# Designing a minibinder against ketohydroxyglutarate aldolase

The target is ketohydroxyglutarate aldolase from *Actinophytocola xanthii*.

Target sequence: MERVTVTIEDGADFSTVVEALRRAGFTVAEPLETLGVVTGTVERDALASLSAVPGVSDVERQYEIQLPPPDAPVQ

Starting binder: GIDIEIFQEEKNLFLAYVRYEDEDNYEQAWWLVLIENENTITIGQLGKFSKGLDKVHQMIVDKVLEIVKSQ

Folding the sequences together gives this model.
Amino acid sequence: MERVTVTIEDGADFSTVVEALRRAGFTVAEPLETLGVVTGTVERDALASLSAVPGVSDVERQYEIQLPPPDAPVQ
Amino acid sequence: GIDIEIFQEEKNLFLAYVRYEDEDNYEQAWWLVLIENENTITIGQLGKFSKGLDKVHQMIVDKVLEIVKSQ
Repeated sequence: MERVTVTIEDGADFSTVVEALRRAGFTVAEPLETLGVVTGTVERDALASLSAVPGVSDVERQYEIQLPPPDAPVQ
Repeated sequence: GIDIEIFQEEKNLFLAYVRYEDEDNYEQAWWLVLIENENTITIGQLGKFSKGLDKVHQMIVDKVLEIVKSQ
């Protein structure tokens, strides 16, 4: 499974594009409609299919960055 | 060089506007920054960008953590 950020074209219907992404194998994690972005996961073999969905402007892999070892902050 | 502007959209959600410029190259792109938990930040490029990615990622994280620390 690959974590990706999908950018949806300005003027495209956000919900329609997201549903098409789901049909292509995309599992939604964070829909950010006001930004025109949705994050989620997809199988590596299906990654290219997301770019072919009408209304998708860009698909990029996310980078996970570990923070320094926690000194648990006092709240 | 690299120029980065950070915009906070939510408590755990930031956008970074990144510009790279040298004598021969100019690139710009937005980046999505999500604080997943106390140990993990996820960053996602929102467009094509190829120059200095390791440094860009480091700078984005550093700037976001500075903002979080100040709150």

All structures and effects described here come from comparing computed models, and none is measured.

## The binder's sheet, helix and loops

The first variant, D24E, scores level with the starting design, which remains the incumbent, or best design so far. Neither Asp nor the longer Glu makes a consistent target contact from this loop position.

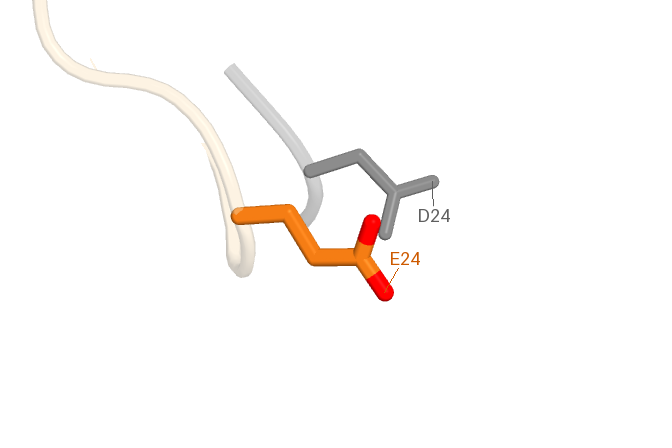
D24E, with no target residue near enough to draw; close-ups show old side chains in gray, new ones in orange and target residues in blue. Each close-up shows one of several predicted models, with close polar atoms joined by dashes; some don't hold up in repeat predictions, and the text doesn't count them.

L32Y scores below the incumbent and is discarded. Binder Leu32, on strand 3, rests against the target's own Leu32. With Tyr, the binder cannot be placed reliably, perhaps because a bulky ring with a polar tip fits poorly in this aliphatic contact.

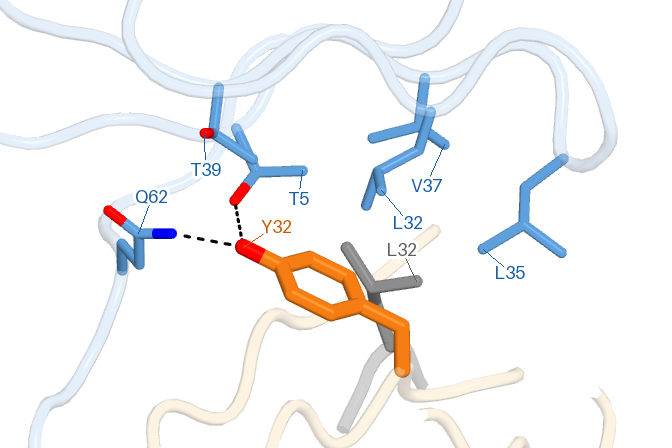
L32Y among target Thr5, Leu32, Leu35, Val37, Thr39 and Gln62.

I43P is predicted to destabilize the complex severely and is dropped. Binder Ile43, on strand 4, forms a main-chain hydrogen bond with target Tyr63 and lies against Tyr63 and Ile65. The variant has no dependable docked arrangement. Proline lacks an amide hydrogen and restricts the backbone, so it probably disrupts strand pairing between the proteins.

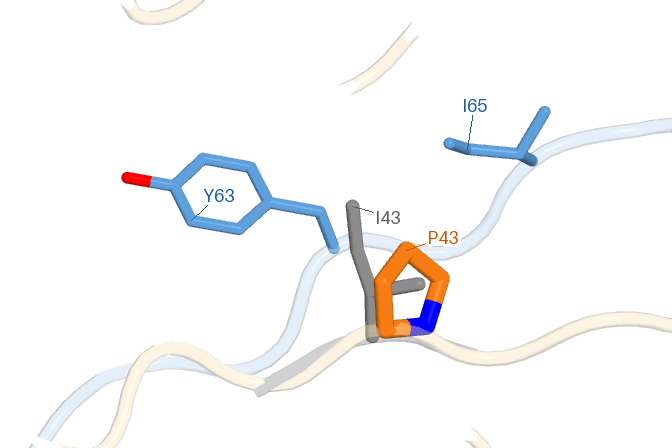
I43P laid onto the earlier design's pose, beside target Tyr63 and Ile65.

H57R scores above the incumbent and replaces it. From the binder's helix, both His and Arg lean on target Tyr63. Arginine's long, cationic side chain may suit the aromatic ring better, but the contacts alone do not explain the gain: binder Gly47 even loses its backbone hydrogen bond to target Asp58.

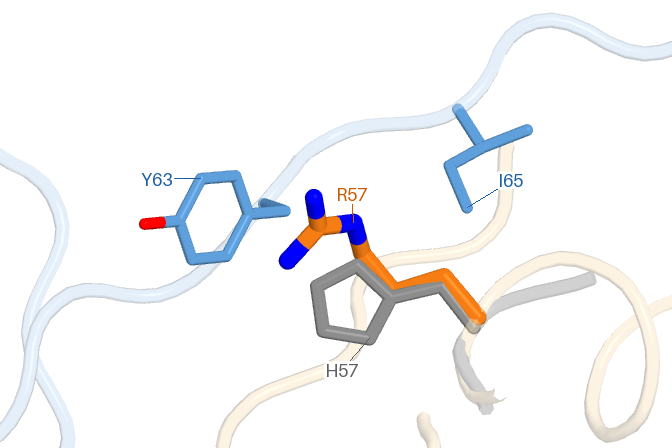
H57R beside target Tyr63 and Ile65.

L34K is predicted to stabilize the complex and is carried forward with Arg57. On strand 3, binder Leu34 only grazes target Thr39 and Gln62, whereas Lys34 forms a salt bridge with target Glu30. The likely benefit is that an underused hydrophobic side chain gives way to one that complements a polar neighbor.

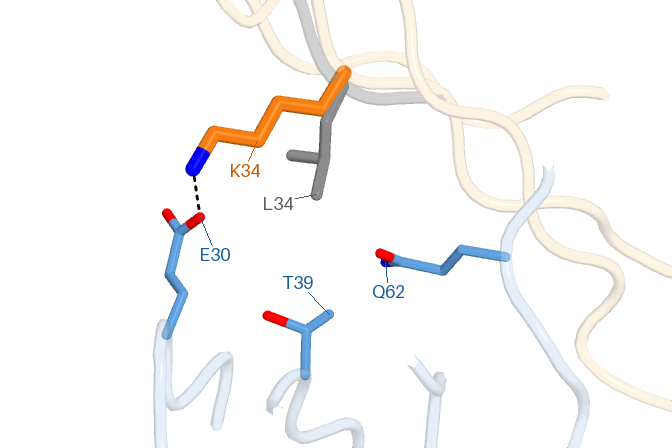
L34K with target Glu30, Thr39 and Gln62.

## Around the target's Thr5, Leu32 and Val37

L46Y scores far below the incumbent and is rejected. In the loop after strand 4, binder Leu46 nestles against target Thr5 and Val37 while its backbone hydrogen-bonds to target Thr7. The variant's placement is uncertain, which suggests that the site cannot readily accommodate a large ring.

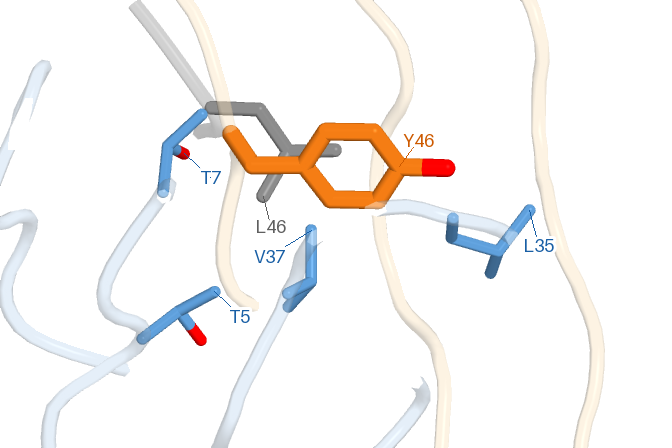
L46Y among target Thr5, Thr7, Leu35 and Val37.

E36Q+E38Q+L46I scores about the same as the incumbent, which stays. Binder position 36 skims target Arg3 as either Glu or Gln, and position 38 gives up faint contacts with target Leu67 and Pro70. Binder Ile46 keeps the contact with target Val37 but not those with Thr5 and Thr7. Elsewhere, binder Lys34 and Lys48 gain packing while Leu13 and Val61 lose it. Position 46 appears to accept another aliphatic residue, although the substitutions could offset one another.

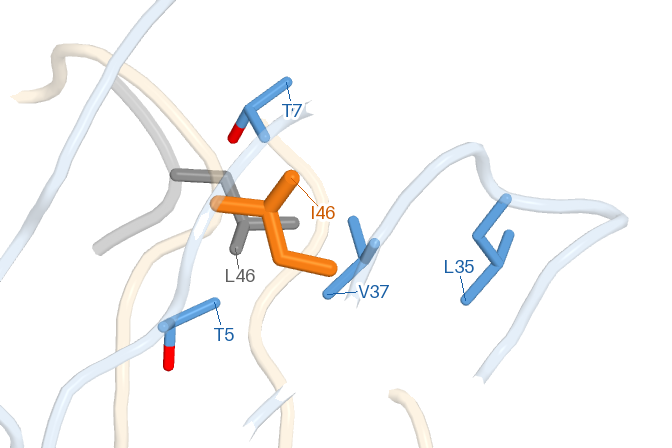
L46I among target Thr5, Thr7, Leu35 and Val37.

L13Y is predicted to destabilize the complex and is not kept. Binder Leu13, on strand 2, sits against target Leu32, whereas Tyr13 merely brushes target Leu35. Binder Thr42 also loses contact with target Glu64. The larger side chain apparently covers this hydrophobic patch less effectively.

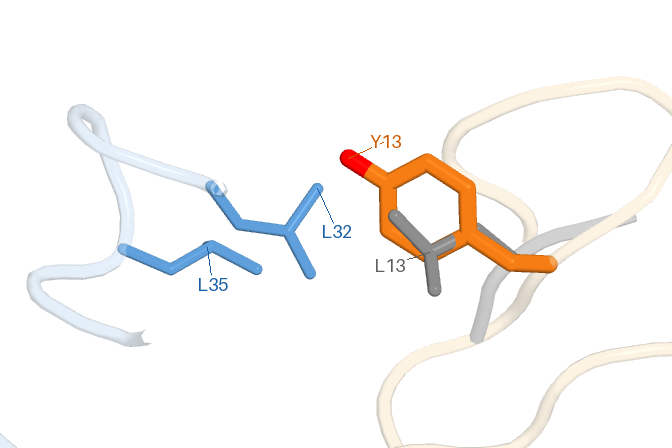
L13Y near target Leu32 and Leu35.

D24E+E38P+G44S scores far above the incumbent, and all three substitutions are carried forward. Binder Glu24 still has no regular target partner, and Pro38 retains a light touch on target Leu67 while losing that on Pro70. On strand 4, Gly44 scarcely reaches target Thr5, Arg61 and Gln62, but Ser44 both packs against Thr5 and hydrogen-bonds to it. Binder Gly47 regains its bond to target Asp58, while binder Ile43 and Leu46 lose packing against target Ile65 and Thr5, respectively.

The serine hydroxyl is a plausible source of the gain, and proline may stiffen the loop before strand 4. Because the substitutions arrive together, neither can be given the credit.

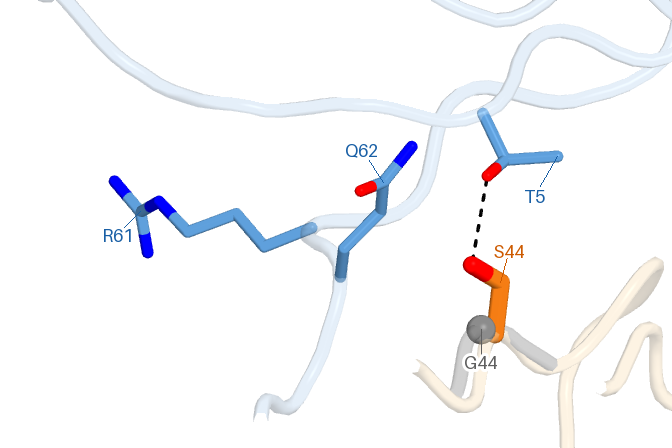
G44S with target Thr5, Arg61 and Gln62.

L32Q is predicted to destabilize the complex greatly and is discarded. Binder Leu32 fits against target Leu32, but Gln only glances off that residue and target Glu30. Binder Leu13 loses its contact with target Leu32 too, and binder Ser44 shifts its hydrogen bond from target Thr5 to Gln62. Taken with L32Y, this suggests that both hydrophobicity and shape matter here.

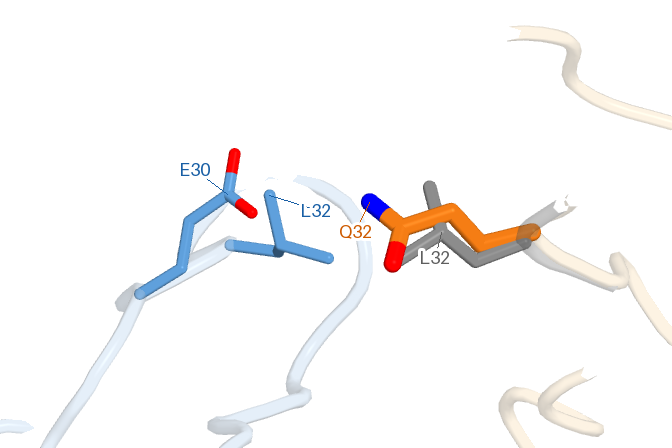
L32Q near target Glu30 and Leu32, with the old binder laid onto the new pose.

## The paired strand and its neighbors

N39D scores on a par with the incumbent and is not adopted. Both Asn and Asp in this binder loop hydrogen-bond to target Leu67 through the main chain, which probably explains why the added charge matters little.

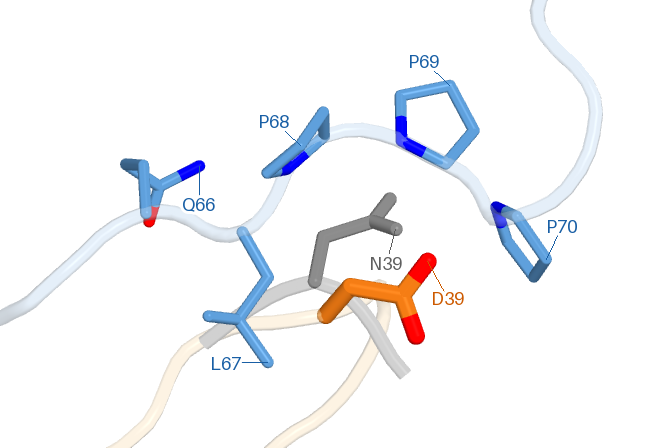
N39D beside target Gln66, Leu67, Pro68, Pro69 and Pro70.

T40M leaves predicted stability essentially unchanged, so Thr stays. On strand 4, binder Thr40 hydrogen-bonds to target Gln66, whereas Met40 lies against target Glu64. Binder Thr42 loses its own contact with Glu64, and binder Ile43 recovers its packing against target Ile65. These exchanges may roughly cancel.

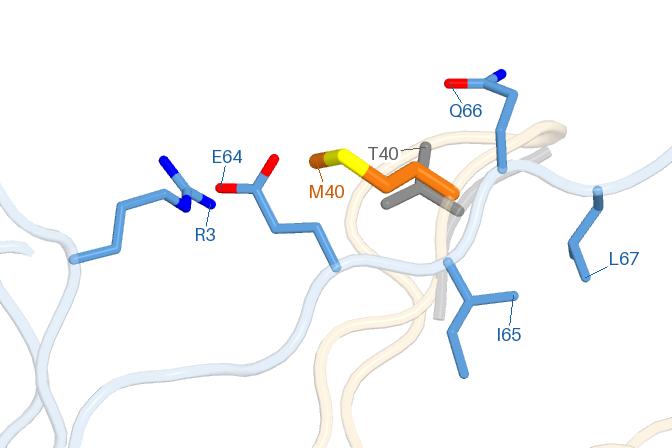
T40M with target Arg3, Glu64, Ile65, Gln66 and Leu67.

K34Q scores level with the incumbent, which keeps Lys. The salt bridge from binder position 34 to target Glu30 becomes a hydrogen bond. The earlier advantage over Leu therefore seems to come from giving Glu30 a polar partner, with or without a positive charge.

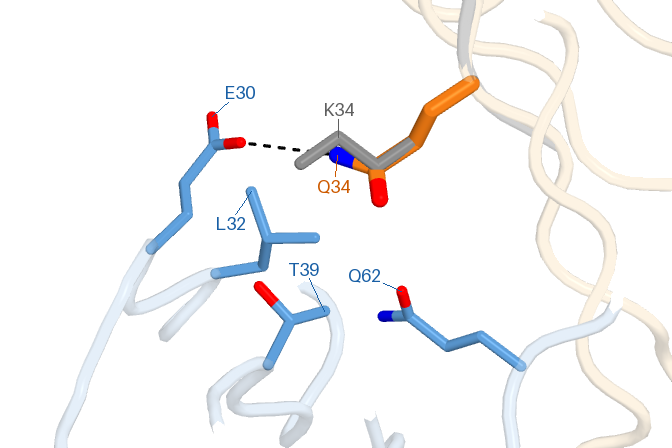
K34Q with target Glu30, Leu32, Thr39 and Gln62.

L13S scores below the incumbent and is set aside. Binder Ser13 loses leucine's contact with target Leu32 and finds no replacement. The links from binder Gly47 to target Asp58 and from binder Lys48 to target Glu60 also disappear. Since both small Ser and large Tyr fall short, a medium-sized hydrophobic side chain seems preferred.

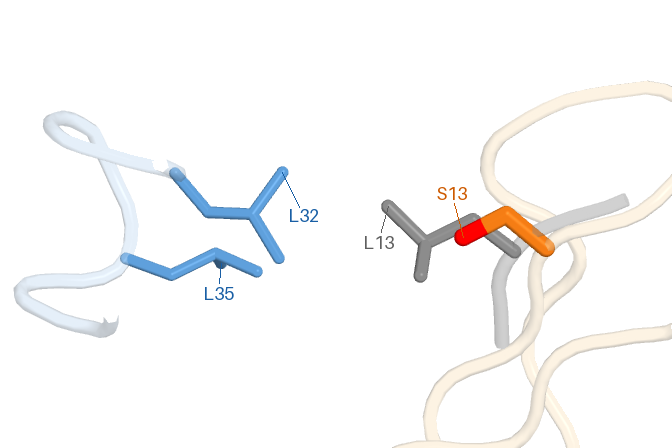
L13S near target Leu32 and Leu35.

## Strand 3 and the loops flanking strand 4

L32K+L46H+K48R is predicted to destabilize the complex sharply and is rejected. In the incumbent, binder Leu32 and Leu46 cover target Leu32 and Val37, and binder Lys48 forms salt bridges with target Asp58 and Glu60. The variant yields no trustworthy model of the interface. Placing polar residues at two hydrophobic contacts is a likely cause, consistent with earlier variants, but the individual effects cannot be separated.

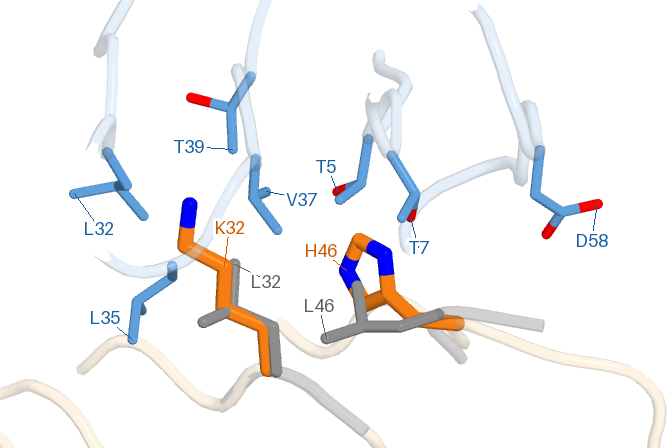
L46H and L32K laid onto the earlier design's pose, with target Thr5, Thr7, Leu32, Leu35, Val37, Thr39 and Asp58.

K34F+N39F+Q45N scores far below the incumbent and is dropped. Binder Phe34 touches target Glu30 but cannot replace the salt bridge. Binder Phe39 keeps the main-chain bond to target Leu67 and adds packing there, while binder Asn45, like Gln, rests on target Glu60. Elsewhere, binder Leu13, Gly47 and Lys48 lose their links to target Leu32, Asp58 and Glu60, respectively. A nonpolar ring beside a carboxylate may be costly, though any of the substitutions could contribute.

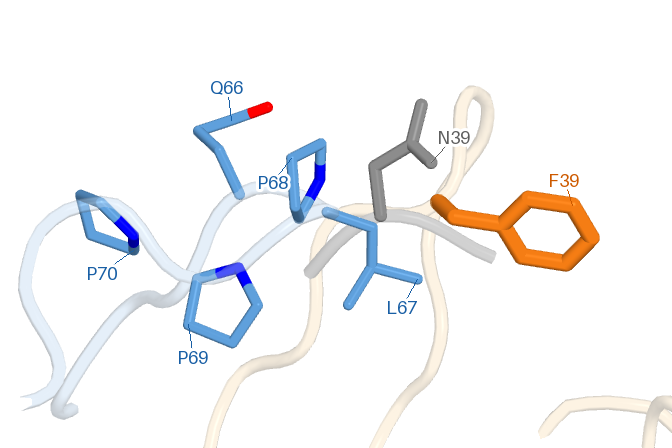
N39F beside target Gln66, Leu67, Pro68, Pro69 and Pro70.

W30Y+I35L+P38E makes no appreciable difference to predicted stability, and the incumbent stands. Binder positions 30 and 35, on strand 3, have no persistent target contact before or after, and position 38 just reaches target Leu67 either way. Binder Ile43 regains contact with target Ile65, while binder Lys48 loses its salt bridges. Those bridges and Pro38 thus seem dispensable in this setting. This points toward Ser44 as the source of the earlier large gain, without isolating it.

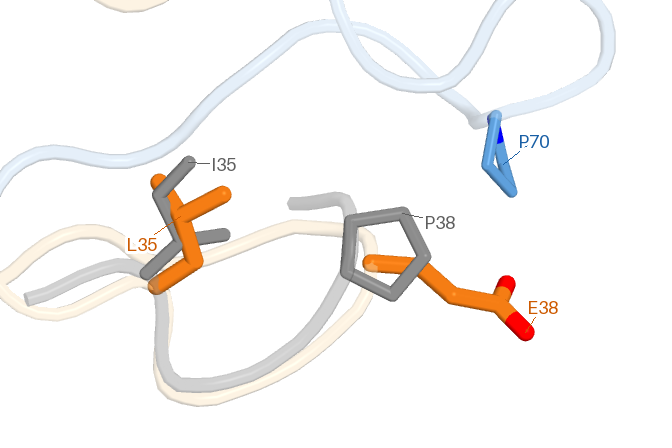
P38E and I35L, with target Pro70.

E36N scores about even with the incumbent and is not retained. Binder Glu36, on strand 3, forms a salt bridge with target Arg3 but also lies near the negatively charged target Glu64. Asn36 only brushes Glu64, so attraction and repulsion may be removed together. Nearby, binder Thr42 and Ser44 gain packing against target Gln62, while binder Thr40 and Thr42 lose their contacts with target Gln66 and Glu64.

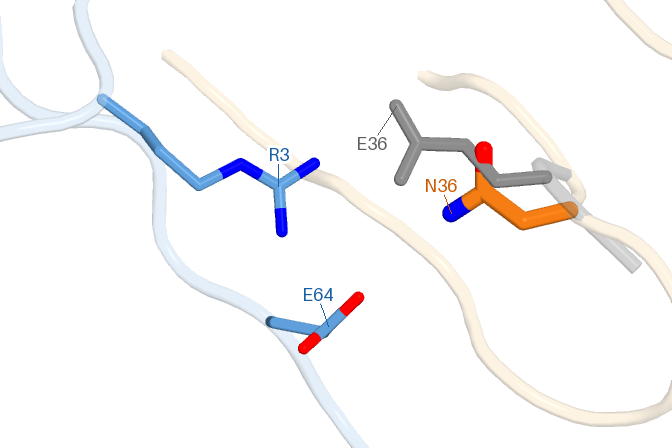
E36N near target Arg3 and Glu64.

## The whole interface

The best design carries D24E+L34K+E38P+G44S+H57R. It scores far above the starting binder, and its interface is predicted with confidence.

Final binder: GIDIEIFQEEKNLFLAYVRYEDEENYEQAWWLVKIENPNTITISQLGKFSKGLDKVRQMIVDKVLEIVKSQ

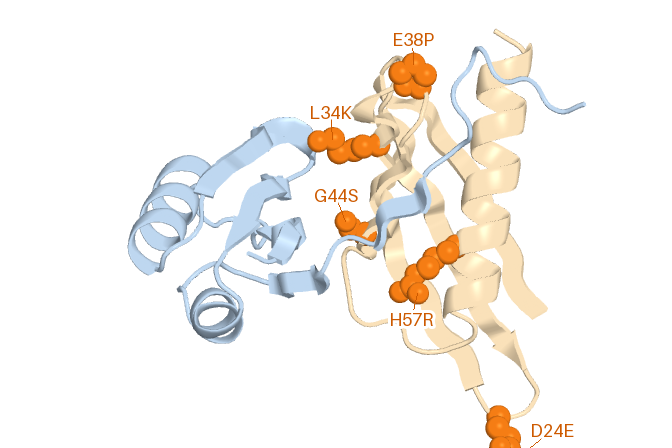
The final complex, with the target in pale blue, the binder in pale orange and side chains that differ from the start as orange spheres.

The predictions favor a binder whose backbone at positions 39, 41 and 43 pairs with target Leu67, Ile65 and Tyr63. They also favor aliphatic side chains over the target's hydrophobic patch: binder Leu13 and Leu32 against target Leu32, and Leu, or perhaps Ile, at binder position 46 against target Val37. Binder Leu15 covers target Leu35, and binder Ile41 and Leu65 cover target Leu67, though no variant tests these residues.

Around this core, the favored binder residues are Lys or Gln at 34 facing target Glu30, Arg at 57 against target Tyr63, and probably Ser at 44 bonding to target Thr5. Binder positions 24, 36, 38 and 40 appear more tolerant. The predictions argue against proline at position 43 in the paired strand, and against aromatic or polar replacements for the leucines at 13, 32 and 46.